# Nanobody edits at a helical surface of a recombinase domain-containing protein

The nanobody covered a mostly helical surface, bordered by loops, on a recombinase domain-containing protein from Hyphomicrobiales. The structures and outcomes described here were all computed, and none was measured.

Target sequence, possibly a single domain: MAQPLPAGFVRDASGVVTKDPDQEVQDRISLVFVSFLSQRTAVRVMRALHAGNLSLPRRDRHGEVCWRRPTIPAVTDMLKNPAYAGAFVYGRKRLRPPGASGHPQKTPRPMPEWRIVVKDKYPAYVSWETFEKVQAILRDNRND

Starting nanobody sequence: EVQLVESGGGLVQAGGSLRLSCVASGITLGRHALAWYRQPPGNERDWVATIHKDFIEYADSVKGRFTVSRDNAKNTLYLQMNSLEPEDTATYYCWDFRYDIWGQGTLVTVSS

The predicted pose of the binder on its target:
């Protein structure tokens, strides 16, 4: 039993996770990350998406892709999700977090202490190195 | 094989103009988010402009002076730089987000 896949991923008939073949879904996910690297805050990304009349792909209660007006939490949740960098993360209280796979240098920081990060599990929208830059920017923004 | 090659840098007097090019091979530019960055001497790379389909953003320091554009038939990203100032002196890089690759850079020197 797999957990629901984030928007941007689908499972093929053999159970393999691939990118959503809908190019607009893929482009919008990429746009969120690239705009954040440029704008440096989720608020500015949200405003840029609003100004362009662009929505975000989400999953509804039935697992289908739906398009929603961007909000700061929705942008932030996408930016924090390591699945977009190709990583599988064990959940929190329901999944055991045996040993972190990352190291402090060029490896990802462990997000929660209870999680295991397995890199290269999903097709990546963003490189791991770039994902780490995104996390550093998000952390610096909290200190404001 | 994906490659990005910048060109068009050089020495220009303040107030002048230059047009930088970034030629891509191995990718189709019309589907990728692309950006221009610059690295002033002794400093970190600074973001300049981003283009993704019809979505275009500029850093505040260059807005109104620089224009990014793309020619899909030539698979080339452009940066038109007008009203250049000495503070624009830097090595300019193009960057492809999807592959996370950089070109080798092209040096722009703006003299007073």
């Amino acid at each position: 039993m797999a957990q629901p896949l984030p928007a941007g991923f689908v499972r093929d008939a053999s159970g393999v996770v691939t990118k959503d073949p809908d190019q607009e879904v893929q482009d919008r996910i990429s746009l969120v990350f690239v705009s954040f690297l440029s704008q440096r805050t989720a608020v500015r990304v949200m405003r840029a998406l609003h100004a362009g009349n662009l929505s975000l792909p989400r999953r509804d209660r039935h697992g289908e892709v739906c398009w929603r007006r961007p909000t700061i939490p929705a942008v932030t949740d996408m930016l924090k999700n390591p699945a977009y960098a190709g990583a599988f993360v064990y959940g929190r209280k329901r999944l055991r977090p045996p040993g972190a796979s990352g190291h402090p240098q060029k490896t990802p920081r462990p997000m929660p202490e209870w999680r295991i990060v397995v890199k290269d599990k999903y097709p990546a929208y963003v490189s791991w190195e770039t994902f780490e830059k995104v996390q550093a920017i998000l952390r610096d923004n909290r200190n404001d | 094989e994906v490659q990005l090659v910048e060109s068009g840098g050089g020495l220009v007097q303040a107030g002048g103009s230059l047009r930088l090019s970034c030629v891509a091979s191995g990718i189709t530019l019309g589907r990728h988010a692309l950006a221009w960055y610059r690295q002033p001497p002794g400093n970190e790379r600074d973001w300049v402009a981003t283009i993704h389909k019809d979505f275009i953003e500029y850093a505040d320091s260059v807005k109104g002076r620089f224009t990014v554009s793309r020619d899909n038939a030539k698979n080339t990203l452009y940066l038109q730089m007008n009203s250049l100032e000495p503070e624009d002196t830097a090595t300019y890089y193009c960057w492809d987000f999807r592959y996370d690759i950089w070109g080798q850079g092209t040096l722009v020197t703006v003299s007073s």

Residues are numbered sequentially along each chain, not by an antibody scheme. In the starting model, CDR1 met target Gln23, CDR2 lay along the helical stretch from Asp27 to Gln39, and CDR3 reached from that stretch to target Val126, Ser127 and Thr130. Each variant was made from the incumbent, the best design so far, and compared with it.

## D100G

D100G in CDR3 ranked far worse than the starting design, which stayed the incumbent. Asp100 had formed hydrogen bonds with target Ser127 and Thr130, despite lying near the negatively charged Glu129. Glycine has no side chain to make those bonds, which may be why the variant could not be placed reliably on the target.

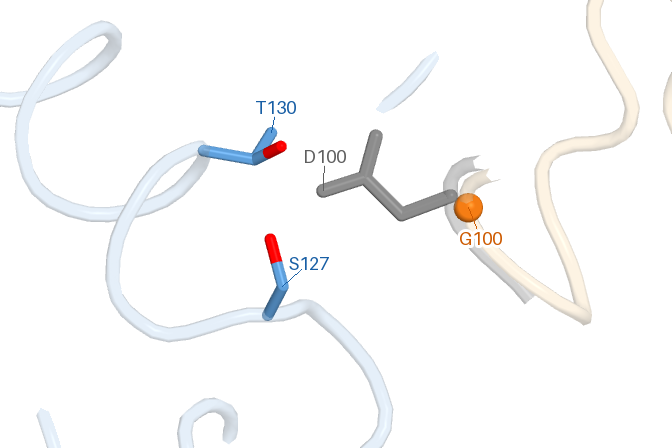
D100G overlaid on the earlier pose, with the old side chain in gray, the new residue in orange and target Ser127 and Thr130 in blue. Here and below, any dashes link polar atoms that lie close in one sampled model; the discussion ignores those that don't recur across predictions.

## H52A

H52A in CDR2 came out ahead in the prediction and became the incumbent. His52 had rested against target Asp27 and Leu31 and hydrogen-bonded to the Asp27 backbone, whereas alanine only grazed Leu31. Binder Lys53 lost its salt bridge to Asp27, but binder Phe55 and Glu57 gained packing against target Leu49 and Ala48, respectively, and binder Asp60 paired with target Arg44. Removing the ring probably let the loop settle differently.

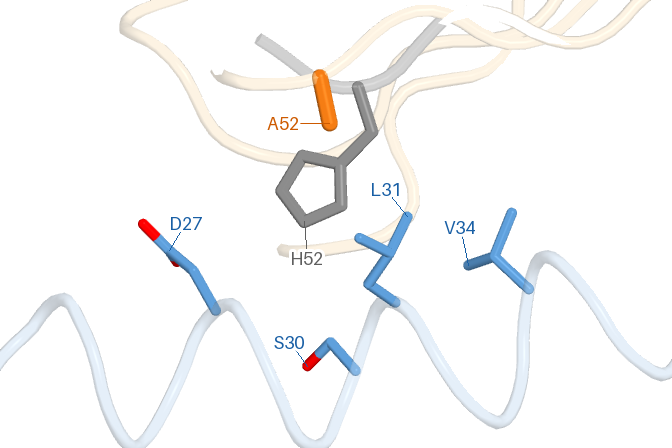
H52A beside target Asp27, Ser30, Leu31 and Val34.

## D54K+F55P

The CDR2 pair D54K+F55P brought a large predicted loss and was dropped. Binder Asp54 had made little contact, but Phe55 had lain against target Leu31, Ser35, Ala48, Leu49 and Leu54. No dependable binding geometry emerged. Proline would cover less of this largely hydrophobic patch and constrain the backbone, although its effect could not be separated from the charge reversal.

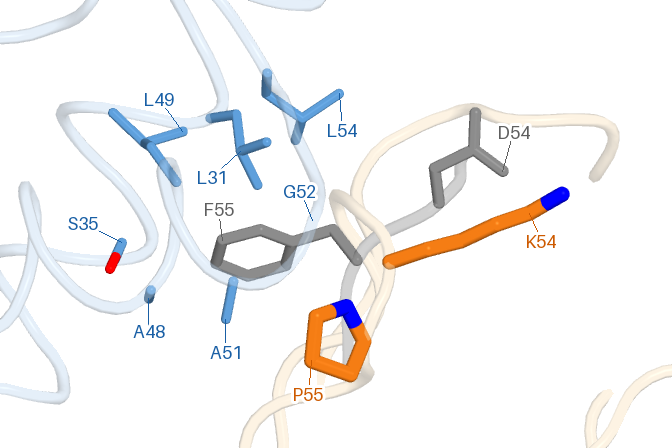
D54K+F55P overlaid on the earlier pose, near target Leu31, Ala48, Leu49 and Leu54.

## T50W

With T50W in CDR2, the design ranked far worse, and the incumbent stood. Thr50 had only brushed target Val34 and Ser38, yet tryptophan left the nanobody without a convincing placement. Light contact need not mean spare room, and the indole was probably too bulky to fit against the helix.

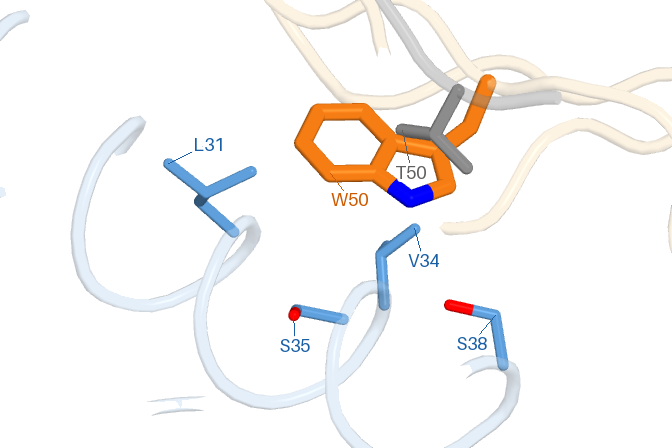
T50W facing target Leu31, Val34, Ser35 and Ser38.

## F97L

F97L in CDR3 gave a predicted gain and was carried forward. Leucine kept the phenylalanine's packing against target Ser30 and Val126 but gave up Val34, which binder Thr50 now contacted. Binder Arg31 gained a salt bridge to target Asp27, while binder Phe55 lost some packing. The smaller hydrophobic side chain may have improved the overall seating, since its own contacts did not explain the gain.

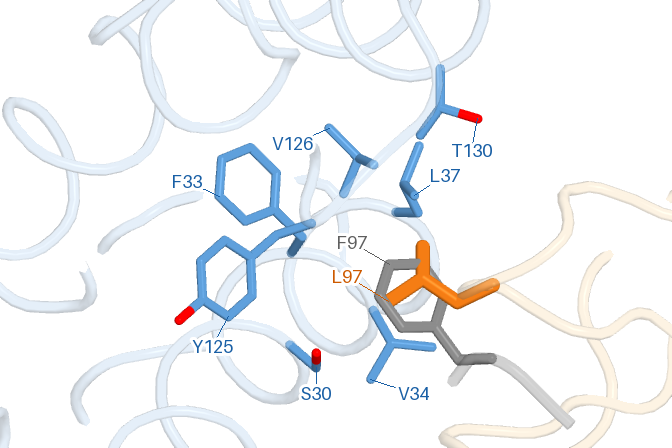
F97L among target Ser30, Phe33, Val34 and Val126.

## R31T

R31T in CDR1 came out behind in the prediction and was not kept. Arg31 had leaned on target Gln23 and formed salt bridges with Glu24 and Asp27. Threonine hydrogen-bonded to Asp27, as did binder His32, but these bonds apparently did not replace a long, positive side chain at this acidic edge.

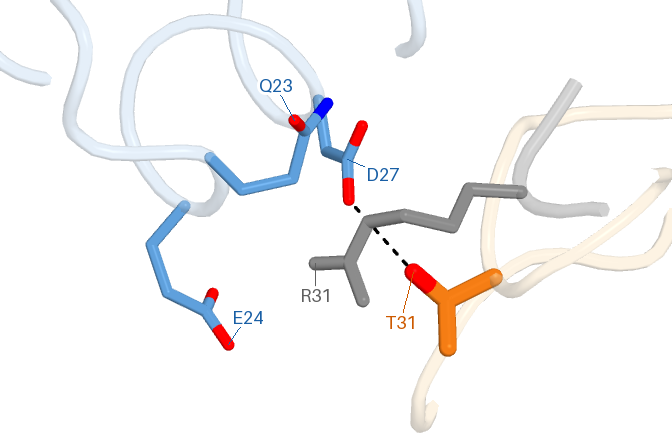
R31T near target Gln23, Glu24 and Asp27.

## R98K+D100N

The CDR3 variant R98K+D100N ranked far worse and was discarded. Arg98 had only skimmed target Tyr125, while Asp100 had hydrogen-bonded to target Ser127 and Thr130. Although both edits were chemically conservative, the model found no reliable pose, and this variant alone could not show which mattered.

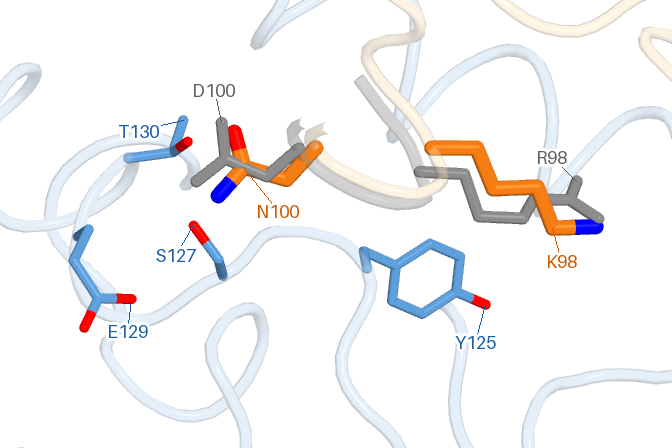
R98K+D100N overlaid on the earlier pose, with target Tyr125, Ser127, Glu129 and Thr130.

## F55R+D100E

F55R+D100E fell far behind in the prediction, leaving the incumbent unchanged. The variant's position on the target was uncertain. Arginine brought charge to where Phe55 had met target Leu31, Ser35 and Ala48, and glutamate lengthened the side chain that had bonded to target Ser127 and Thr130. Either edit, or both, could have been responsible.

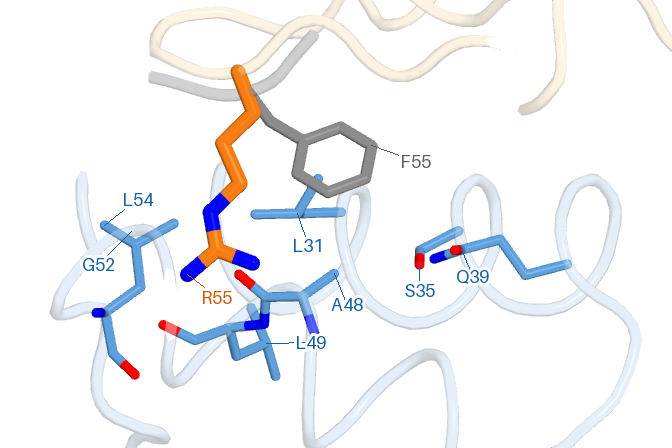
F55R overlaid on the earlier pose, near target Leu31, Ser35, Ala48 and Leu54.

## D100N

D100N alone produced a large predicted loss and was rejected. Asparagine made only slight contact with target Ser127, and the hydrogen bonds to Ser127 and Thr130 disappeared, as did the salt bridge from binder Arg31 to target Asp27. In this incumbent, aspartate's bonds seemed to outweigh any repulsion from target Glu129.

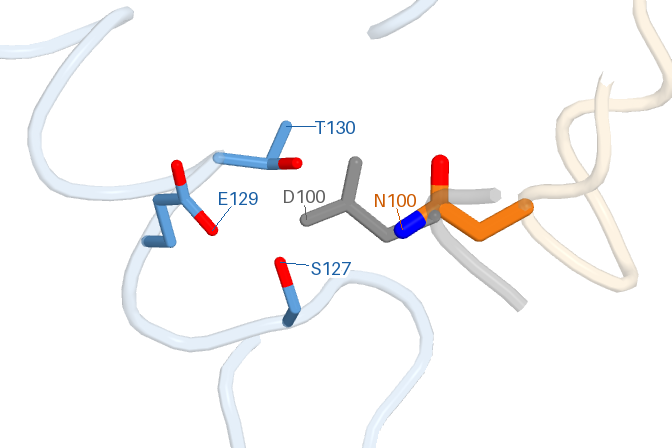
D100N beside target Ser127, Glu129 and Thr130.

## L29V+K53G

L29V+K53G ranked better, and both edits entered the incumbent. Neither leucine nor valine at CDR1 position 29 touched the target consistently. In CDR2, Lys53 had formed a salt bridge with target Glu24 and packed against Asp27, which glycine scarcely reached. Binder Arg31 gained a backbone hydrogen bond to target Gln23, and binder Ala52 and Phe55 gained packing against target Leu31 and Leu54, respectively. These contacts may have offset the loss of salt bridges and of hydrogen bonds to target Ser38, but neither edit could be credited alone.

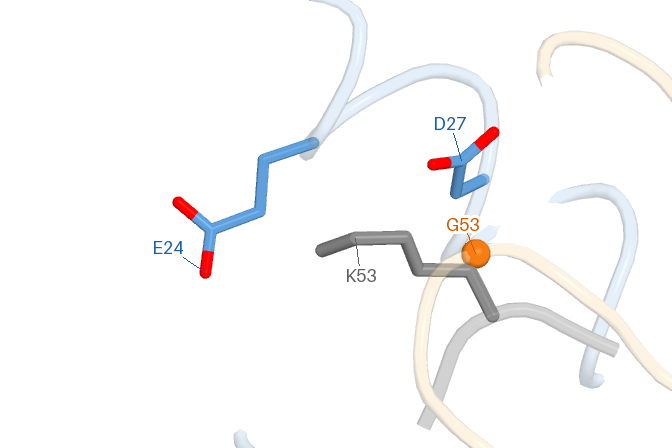
K53G beside target Glu24 and Asp27.

## R98K

On its own, R98K came out far behind in the prediction and was set aside. In this incumbent, Arg98 lay against target Ala124 and Tyr125 and hydrogen-bonded to the Ala124 backbone. Lysine lost those contacts, made a backbone hydrogen bond with target Ser127 and remained near the like charge of target Lys19. Binder Arg31 also lost contacts with target Gln23. Arginine's flat guanidinium group therefore appeared to offer something that charge alone did not.

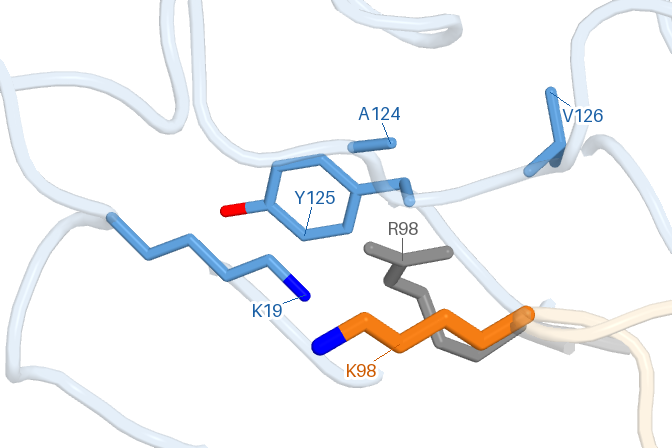
R98K with target Lys19, Ala124, Tyr125 and Val126.

## D100N after L29V+K53G

Made on the newer incumbent, D100N ranked about the same and was not adopted. Here Asp100 had only marginal contact with target Ser127, Glu129 and Thr130, and asparagine formed a hydrogen bond to Glu129. The contrast with the earlier D100N variant suggested that aspartate mattered chiefly when its hydrogen bonds were in place.

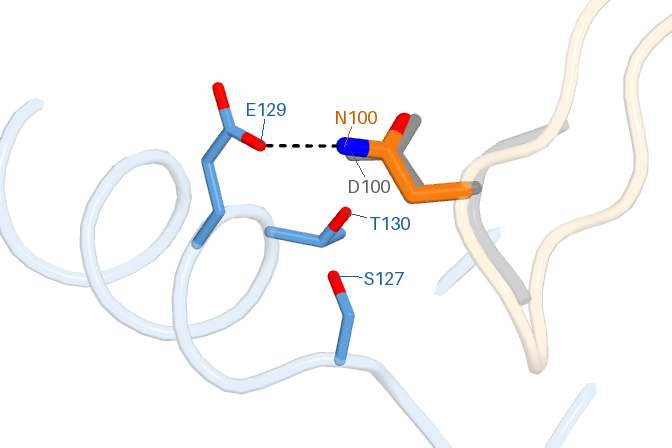
D100N near target Ser127, Glu129 and Thr130.

## L97P

L97P in CDR3 led to a large predicted loss, so leucine stayed. Leu97 had by now nestled among target Ser30, Phe33, Val34 and Val126. Proline kept only Val34 of these, although its backbone bonded to target Ser127 and Thr130. Neighbouring binder Arg98 lost its bond to target Ala124, suggesting that proline reshaped the loop as well as covering less of the patch.

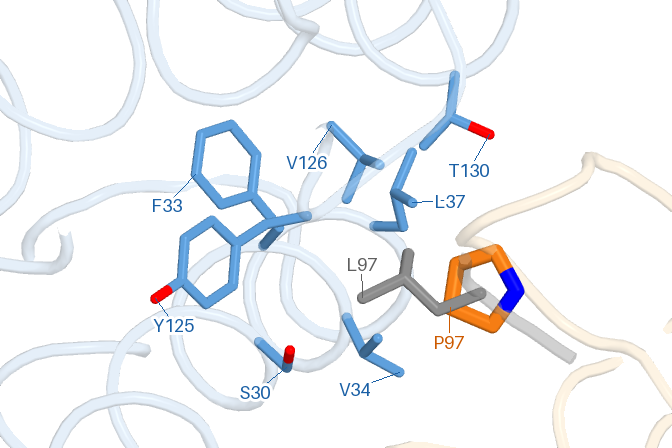
L97P among target Ser30, Phe33, Val34, Val126 and Thr130.

## E57M

E57M in CDR2 came out ahead in the prediction and was retained. Glutamate's hydrogen bond to target Ser35 gave way to methionine packing against Ser35, Gln39 and Ala48. A flexible, uncharged side chain probably suited this neutral surface because it could cover it without burying a charge.

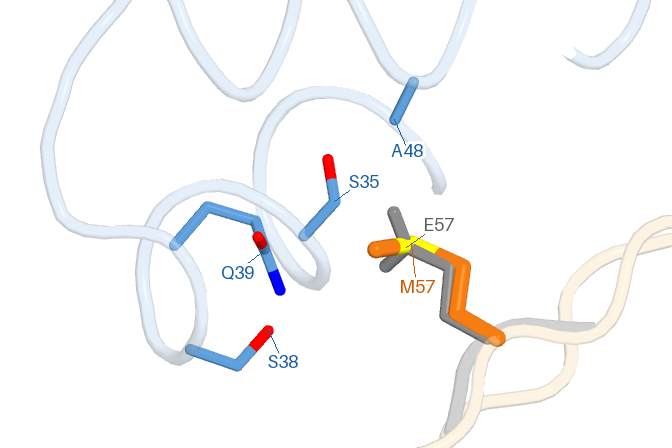
E57M against target Ser35, Ser38, Gln39 and Ala48.

## G53E+M57L

The CDR2 pair G53E+M57L ranked far worse and was not carried forward. Glu53 placed a negative charge against target Asp27, while Leu57 kept contact with target Ser35 and Gln39 but no longer reached Ala48. Repulsion and shorter reach were both plausible causes, and restored hydrogen bonds to target Ser38 evidently did not compensate.

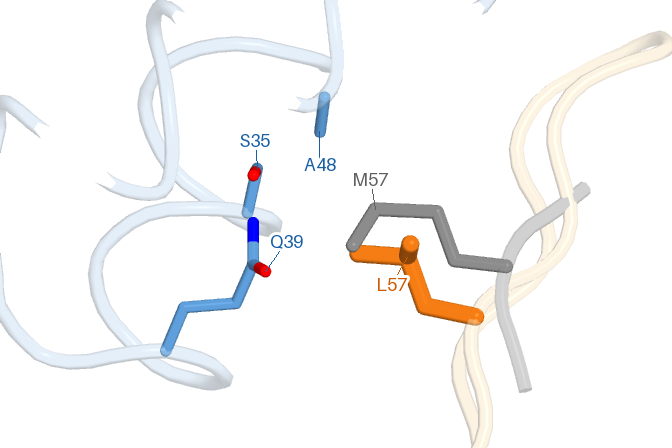
M57L beside target Ser35, Gln39 and Ala48.

## L29V+H52A+K53G+E57M+F97L

The best design overall combined these edits and ranked far better than the start.

Its sequence: EVQLVESGGGLVQAGGSLRLSCVASGITVGRHALAWYRQPPGNERDWVATIAGDFIMYADSVKGRFTVSRDNAKNTLYLQMNSLEPEDTATYYCWDLRYDIWGQGTLVTVSS

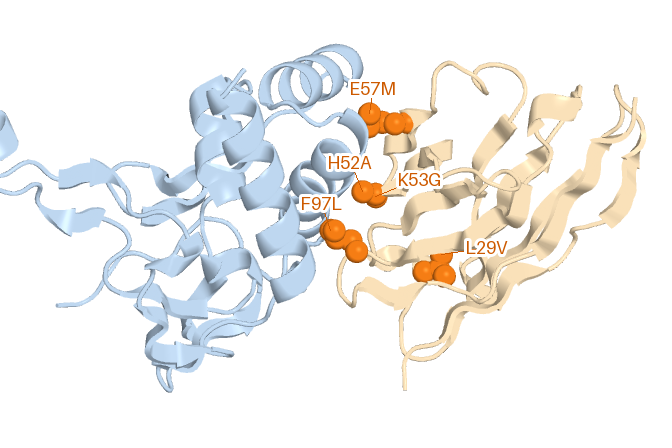
The whole final complex, with the target in pale blue, the binder in pale orange and the side chains that differ from the start as orange spheres.

The predictions favored a hydrophobic centre on the binder: an aromatic Phe55 against target Leu31 and Leu54, a flexible Met57 across target Ser35, Gln39 and Ala48, and an aliphatic Leu97 among target Phe33, Val34 and Val126. Binder Ala33, Trp47 and Trp95 added packing but were never edited. At the edges, the predictions preferred Arg31 against target Gln23, Arg98 against target Ala124 and Tyr125, and Asp100 wherever it could bond to target Ser127 and Thr130.

They also favored small residues at binder positions 50 and 52, and possibly 53. They disfavored a bulky ring at 50, proline at 97 and shorter replacements for either arginine. Proline or positive charge at 55, and an acidic residue facing target Asp27, also looked best avoided, although that evidence came only from paired edits.